Design review of a minibinder against holo-[acyl-carrier-protein] synthase

Target, holo-[acyl-carrier-protein] synthase from the Parcubacteria group: MNFDINKLFVGIDLVEVDRFKDIEKQKKFIDNIFSKREINDCRGKNSFEESLAGRFAGKEAVKKTVEESIKFNEIEIINNKNGVPRVNFLNKKMSEKYKSIISISHLKSIAQAICITYKKT

Starting binder, 65 residues: MARKKPDEVLSISHEIYLKNGGKATLRLEIHRYSDGDYLTASLEVKTDDERLTTSLEASLDEVKR

A model of the two together, with the target as the first chain:
């Protein structure tokens, strides 16, 4: 019951929070990256911009761990009731092929994420 | 609470230099036990003004599920 290291992938990303200032004026950009659920989830946080930057860093990290070229809006990151971010692949083939776990942290200036992806098939 | 000793530990450490002169350090460890593997990872970003550490851990059952 050991990890097959050939199926294990790690990705990281760092994002400047300033990229997400005044983002509400950029509705097309936001809608191409985030689902309505993700936007709503971020509005419940202390800082909307920091939360969005964190999710963006998370999506970037996930994209680095998979073989396919996948769009931002095909990845959904939603906090569970304990505040832990969870990755959902909205494409059925991707969700069957991969399991991704992430951790996200942010400050006022920077957001960062780690993603570990295991290739199930 | 007390950690038993693993049979084997696999470690990778990697440094990434940032445009602003800061540094990111990624650490990844797989702790191998007879009853299953355990993964830990951490990312520390350090700049002149800020330090931020992000960590995750998982068992094999969690990632294969």
């Amino acid at each position: 019951m050991n990890f097959d290291i050939n199926k294990l992938f790690v990705g990281i990303d760092l994002v400047e929070v300033d990229r997400f200032k005044d983002i509400e004026k950029q509705k097309k950009f936001i809608d191409n990256i985030f689902s309505k659920r993700e936007i709503n989830d971020c509005r419940g946080k202390n800082s909307f911009e920091e939360s969005l930057a964190g999710r963006f860093a998370g999506k970037e990290a996930v994209k680095k761990t998979v073989e396919e070229s996948i769009k931002f809006n095909e990845i959904e990151i939603i906090n569970n009731k304990n505040g832990v971010p969870r990755v959902n692949f909205l494409n059925k083939k991707m969700s069957e092929k991969y399991k991704s776990i992430i951790s996200i942290s942010h400050l006022k200036s920077i957001a960062q994420a780690i993603c570990i992806t295991y290739k199930k098939t | 609470m007390a950690r038993k000793k693993p049979d084997e530990v696999l470690s990778i450490s990697h440094e990434i230099y940032l445009k602003n002169g800061g540094k990111a350090t990624l650490r990844l460890e797989i702790h191998r036990y007879s009853d299953g593997d355990y993964l830990t990872a951490s990312l520390e970003v350090k700049t002149d003004d800020e330090r931020l550490t992000t960590s995750l851990e998982a068992s094999l059952d969690e990632v294969k599920r």

The site lay mostly on the target's β-strands. Target V10, I12, L14, I101, I114 and I116 formed a hydrophobic surface, bordered by F3, I5 and Y118 and by a more polar patch around S103, S105 and Q112. The binder met this surface with four strands, and its fourth strand made backbone hydrogen bonds to target S103 and Q112.

All structures and outcomes here were predicted computationally, and none was tested by experiment. Each variant was made from the best design so far, the incumbent, and compared with it. All mutations were in the binder.

Variant 1. With L10Q and L28M, the design was predicted to bind worse. Binder L10, on the first strand, had grazed target I5, whereas glutamine found no steady contact. On the second strand, M28 settled against target V10, where leucine had only brushed V10 and I116. Losing a hydrophobic side chain at position 10 may have outweighed that closer fit, but neither mutation was tried alone.

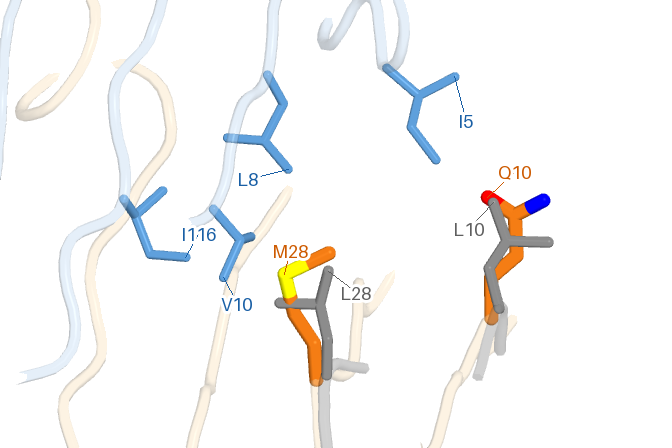
Binder L10Q and L28M near target I5, L8, V10 and I116, with old side chains in gray, new ones in orange and target residues in blue. In every panel, a dashed line is a polar contact in that particular model; only those that persist from model to model count as bonds in the text.

Variant 2. L18Q and S42Y together lowered predicted binding. Binder L18, on the first strand, had rested on target L14, while S42, on the third, had skimmed target I114. The variant could not be placed reliably on the target, so either the lost leucine pairing or the bulky tyrosine might have been responsible.

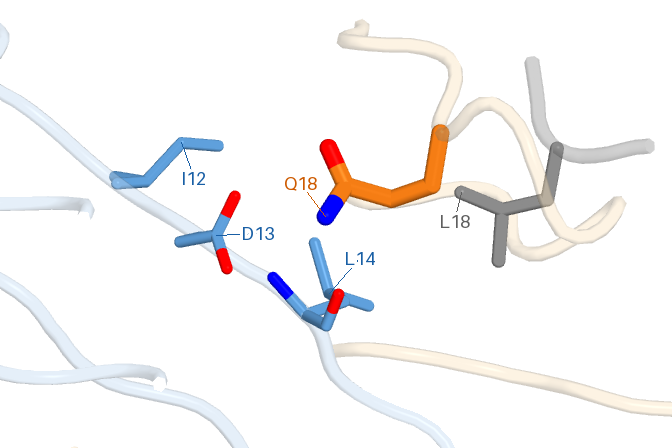
Binder L18Q, with the variant laid onto the earlier design's pose, beside target I12, D13 and L14.

Variant 3. T54Q was predicted to bind far worse. Binder T54, on the fourth strand, had fitted against target S103, I104, S105 and Q112, hydrogen bonding to the last two. With glutamine, no dependable binding arrangement emerged. Polarity alone was apparently insufficient, and threonine's short, branched, strand-favoring shape probably mattered.

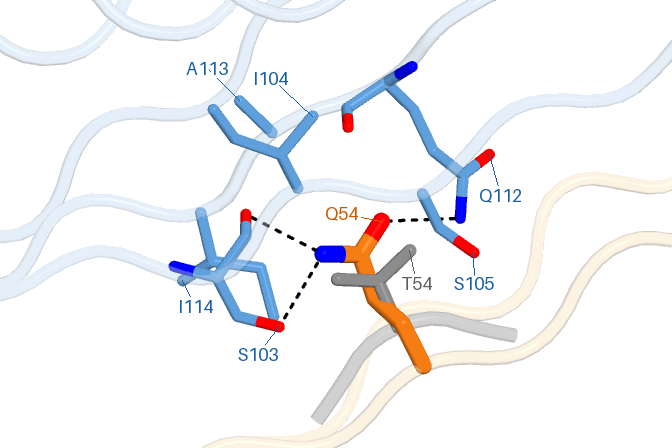
Binder T54Q among target S103, I104, S105, Q112, A113 and I114.

Variant 4. E50T left predicted binding about the same, and the incumbent stayed. Binder E50, in a loop, had leaned on target L107 and hydrogen bonded to S109. Threonine kept only a faint touch on L107, suggesting that these loop contacts contributed little.

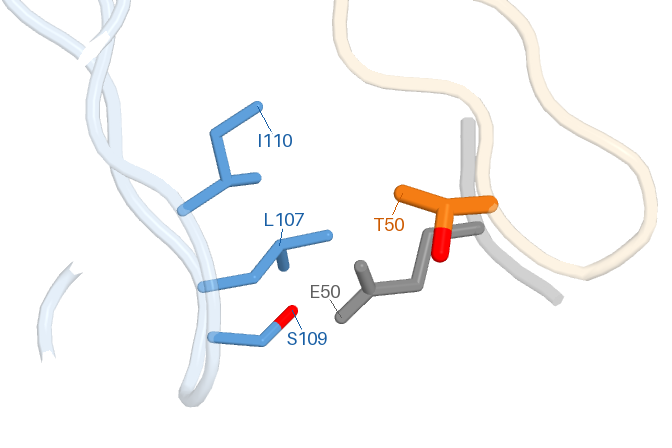
Binder E50T beside target L107, S109 and I110.

Variant 5. The pair I30M and S42L was predicted to bind worse. Binder I30, on the second strand, had made only glancing contact with target F3, I5 and L8, as had binder S42 with target I114. The variant's placement was uncertain, and these faint contacts did not explain the decline.

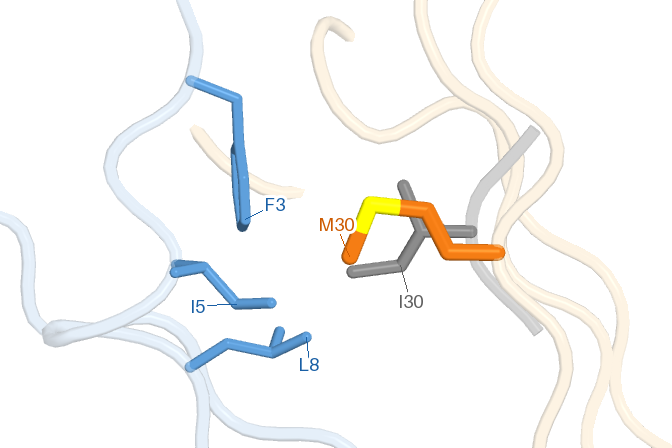
Binder I30M near target F3, I5 and L8.

Variant 6. L39K made predicted binding far worse. Binder L39, on the third strand, had nestled against target F3 and I116, and the lysine variant had no convincing fit. A likely reason was the cost of burying a charge between nonpolar side chains.

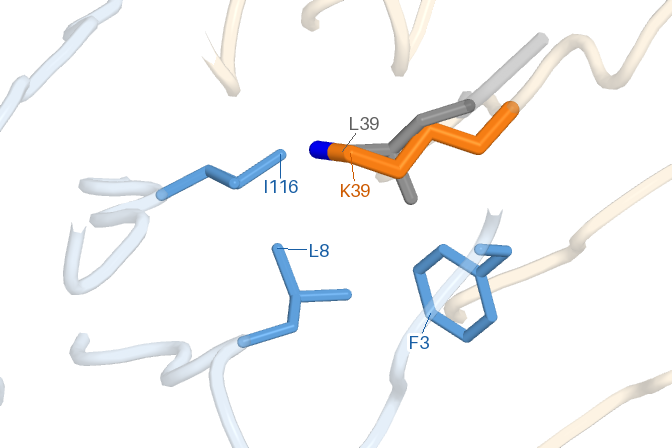
Binder L39K with target F3, L8 and I116.

Variant 7. Combining L26T and E50R gave a design predicted to bind far worse. Binder L26, on the second strand, had covered target V10 and I12, while binder E50 had met target L107 and S109. No reliable complex emerged. Since position 50 had tolerated threonine, reduced hydrophobic cover at 26 was a plausible cause, although the charge reversal could not be excluded.

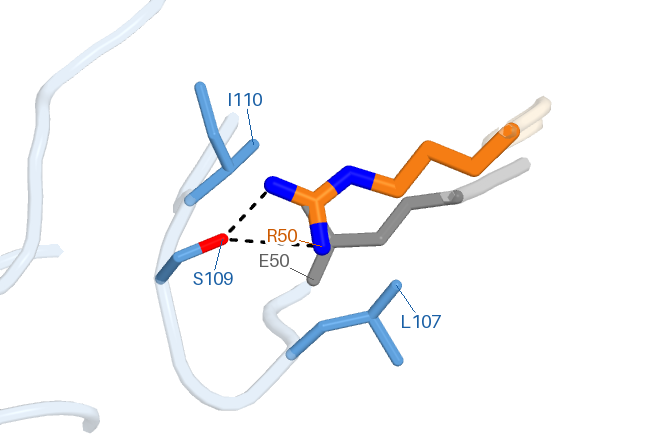
Binder E50R beside target L107, S109 and I110.

Variant 8. L52K was predicted to bind about as well as the incumbent and was not kept. Binder L52, on the fourth strand, had lain against target S105, H106, L107 and Q112. Lysine retained the S105 and L107 contacts and the backbone hydrogen bond to Q112, perhaps because its long hydrocarbon stem substituted for leucine. Elsewhere, binder D37 and E50 gained hydrogen bonds, while L43 lost its bond to target Q112 and T54 its bond to target S105.

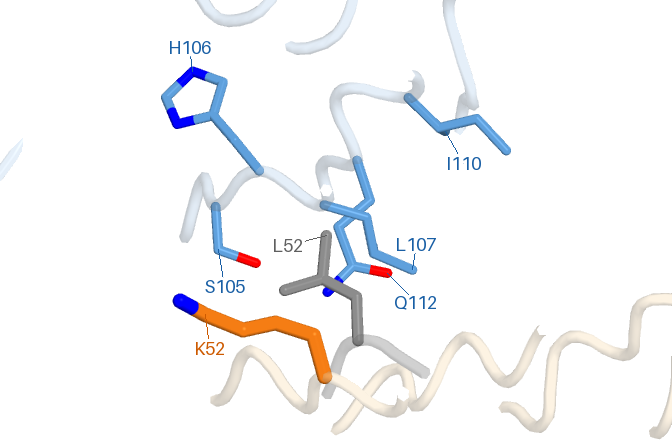
Binder L52K among target S105, H106, L107, I110 and Q112.

Variant 9. With L56Q, predicted binding fell sharply. Binder L56, on the fourth strand, had sat among target I101, I102, S103, I114 and I116. The variant could not be positioned with confidence, probably because this isoleucine-rich patch offered a buried amide few hydrogen-bond partners.

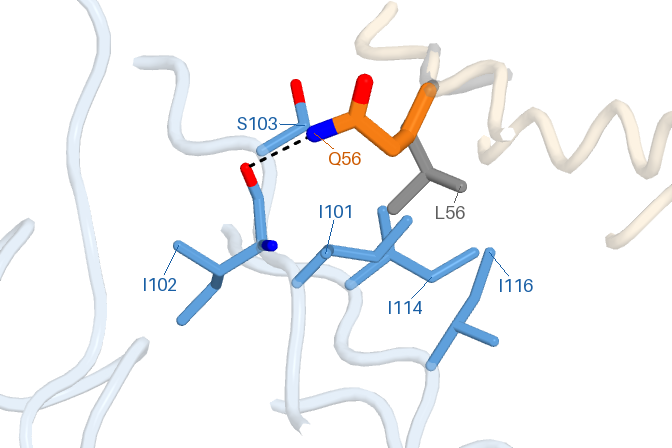
Binder L56Q among target I101, I102, S103, I114 and I116.

Variant 10. T54K with L60N was predicted to bind far worse. The mutations removed both the threonine that bonded to target S105 and Q112 and a loop leucine that lay on target M1, N2 and F3. The resulting complex was uncertain. The outcome was consistent with a need for a compact residue at 54, but L60N may have contributed.

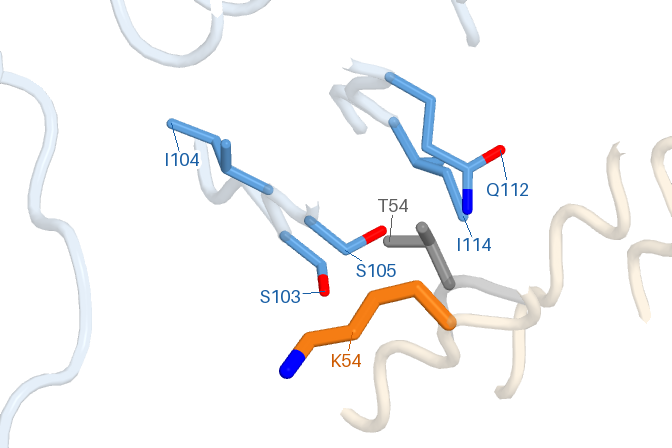
Binder T54K with target S103, I104, S105, Q112 and I114.

Variant 11. L26F made no appreciable difference to predicted binding and was set aside. Phenylalanine covered target V10 and I12 as leucine had, while binder A41 gained contact with target I114 and binder L56 lost it. Position 26 seemed to have room for a larger hydrophobic group without benefiting from it.

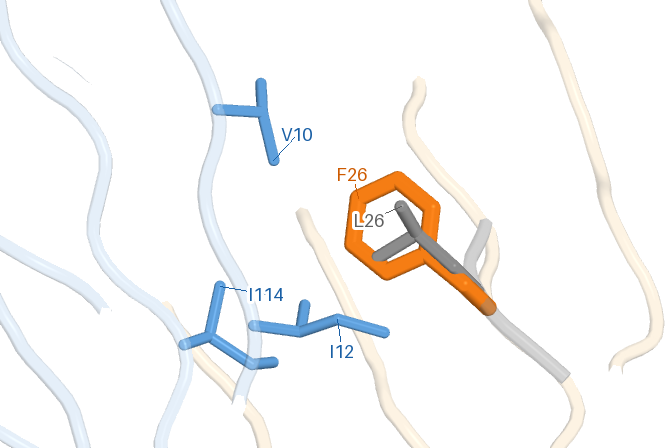
Binder L26F near target V10, I12 and I114.

Variant 12. The T54W design was predicted to bind far worse. It had no trustworthy placement, and the large indole ring was unlikely to reproduce threonine's close hydrogen bonding with target S105 and Q112. Like glutamine and lysine, tryptophan was larger than the residue it replaced, which pointed to limited space.

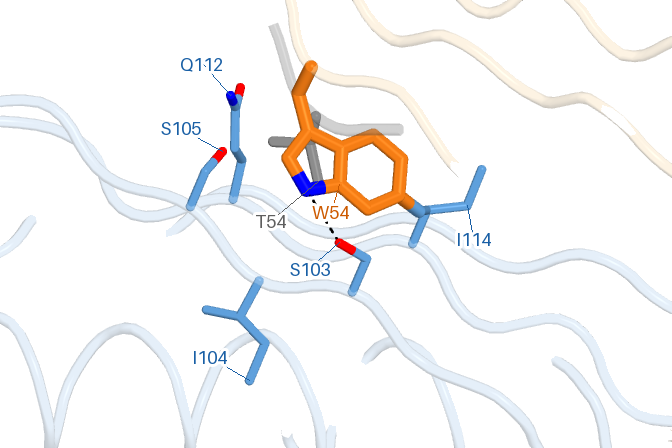
Binder T54W with target S103, I104, S105, Q112 and I114.

Variant 13. V45T was predicted to bind better and became the incumbent. Binder V45, on the third strand, had contacted target L14 and Q112. Threonine, nearly identical in shape, kept the L14 contact and added a hydrogen bond to Q112, which plausibly suited this boundary between nonpolar and polar surface. Binder L52 also picked up target I110.

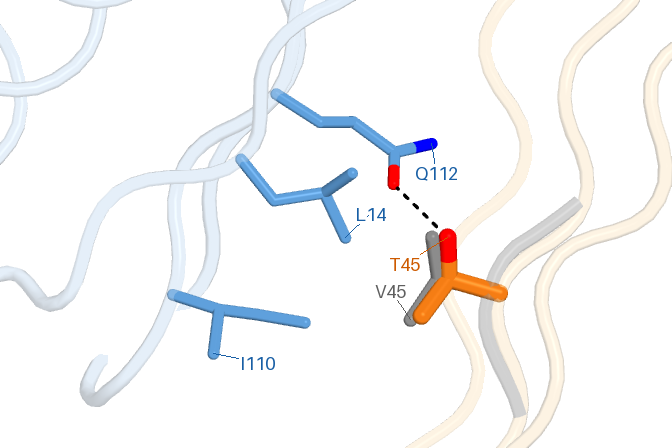
Binder V45T beside target L14, I110 and Q112.

Variant 14. Adding L52N worsened predicted binding. Asparagine hydrogen bonded to target S105 and still touched L107 and Q112, but gave up H106, I110 and the backbone bond to Q112. Contact with target I114 also passed from binder T54 to L26. The new polar bond apparently did not make up for leucine's broader fit.

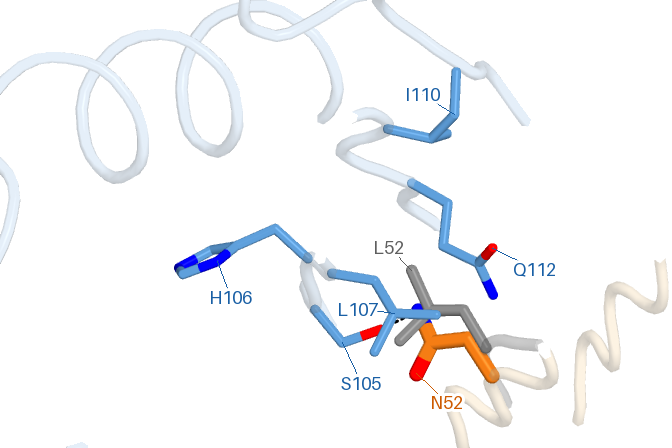
Binder L52N among target S105, H106, L107, I110 and Q112.

Variant 15. I16Y improved predicted binding and was carried forward with V45T. At this first-strand position, isoleucine and tyrosine both rested on target I12, and the only other change was that binder L52 lost target I110. The contacts did not account for the gain.

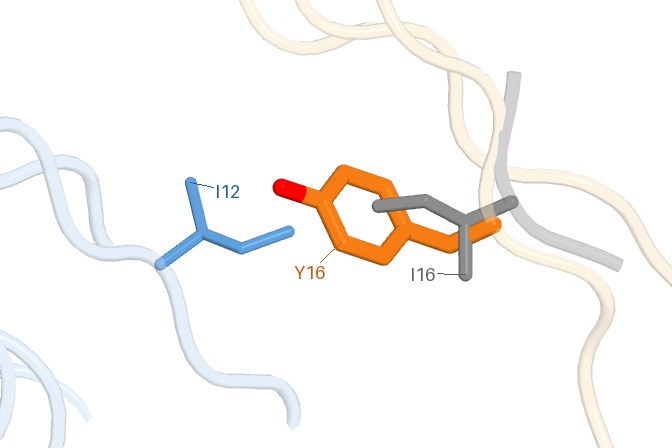
Binder I16Y beside target I12.

Variant 16. With T53V and K64M, the design was predicted to bind better, and both mutations joined the incumbent. Binder position 53, on the fourth strand, only brushed target S105 and Q112 before and after. In the terminal loop, K64 had touched target Y118 alone, whereas methionine reached F3, K99, I101, I116 and Y118. Binder A24 gained target L14, while binder D37 stopped packing against target N2 and F3, and L39 against F3. Methionine's wider hydrophobic contact was an attractive explanation, but valine might also have steadied the strand, and the two were never separated.

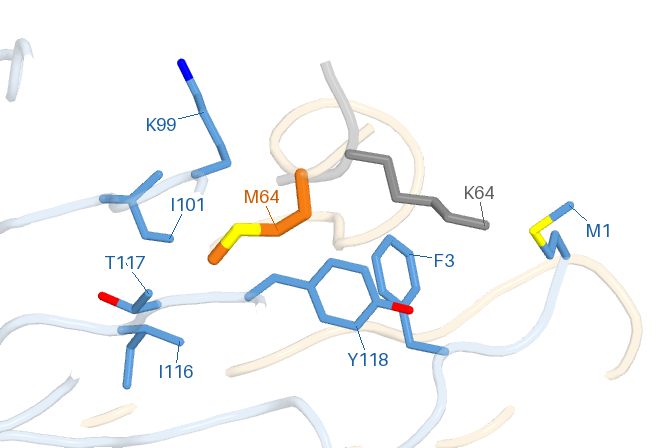
Binder K64M among target M1, F3, K99, I101, I116, T117 and Y118.

Variant 17. L52A was predicted to bind worse. In the incumbent, binder L52 spanned target S105, H106, L107, I110 and Q112. Alanine kept only L107 and lost the backbone bond to Q112, as asparagine had. A new hydrogen bond from binder E50 to the backbone of target S109 evidently did not compensate.

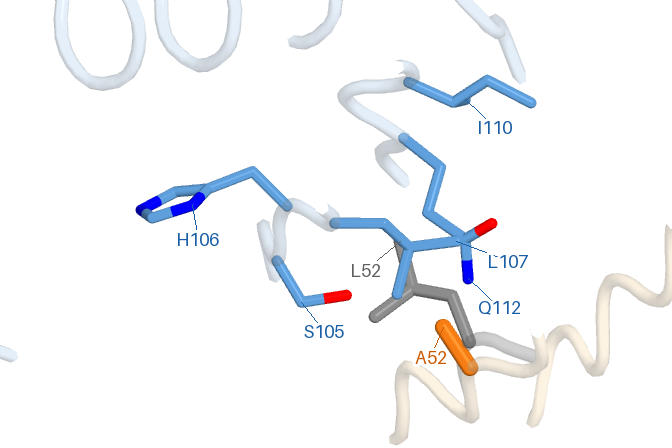
Binder L52A among target S105, H106, L107, I110 and Q112.

The best design was variant 16, carrying I16Y, V45T, T53V and K64M. It was predicted to bind far better than the starting binder, with a confidently modelled interface.

Final sequence: MARKKPDEVLSISHEYYLKNGGKATLRLEIHRYSDGDYLTASLETKTDDERLVTSLEASLDEVMR

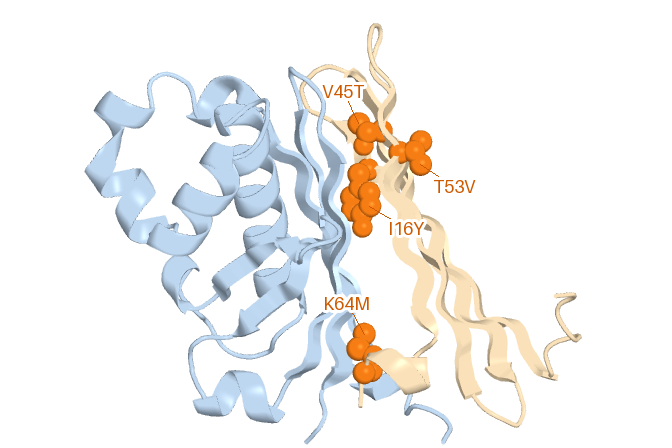
The whole final complex, with the target in pale blue, the binder in pale orange and side chains that differ from the start as orange spheres.

Overall, the predictions favored a hydrophobic sheet face with small polar residues opposite target S105 and Q112. Binder L39 and L56 covered the patch around target I116, supported by binder L18 and L43 along target L14, I12 and I114. Either leucine or phenylalanine served at binder position 26. Threonine was preferred at 45 and 54, alongside backbone hydrogen bonds from binder L43, L52 and S55. Position 52 did best with the longer hydrocarbon portion of leucine or lysine. Tyrosine at 16 was favored, as was methionine at 64 together with valine at 53, while position 50 tolerated threonine. The predictions argued most strongly against larger residues at binder position 54, a charge at 39 or an amide at 56, and less strongly against short side chains at 52.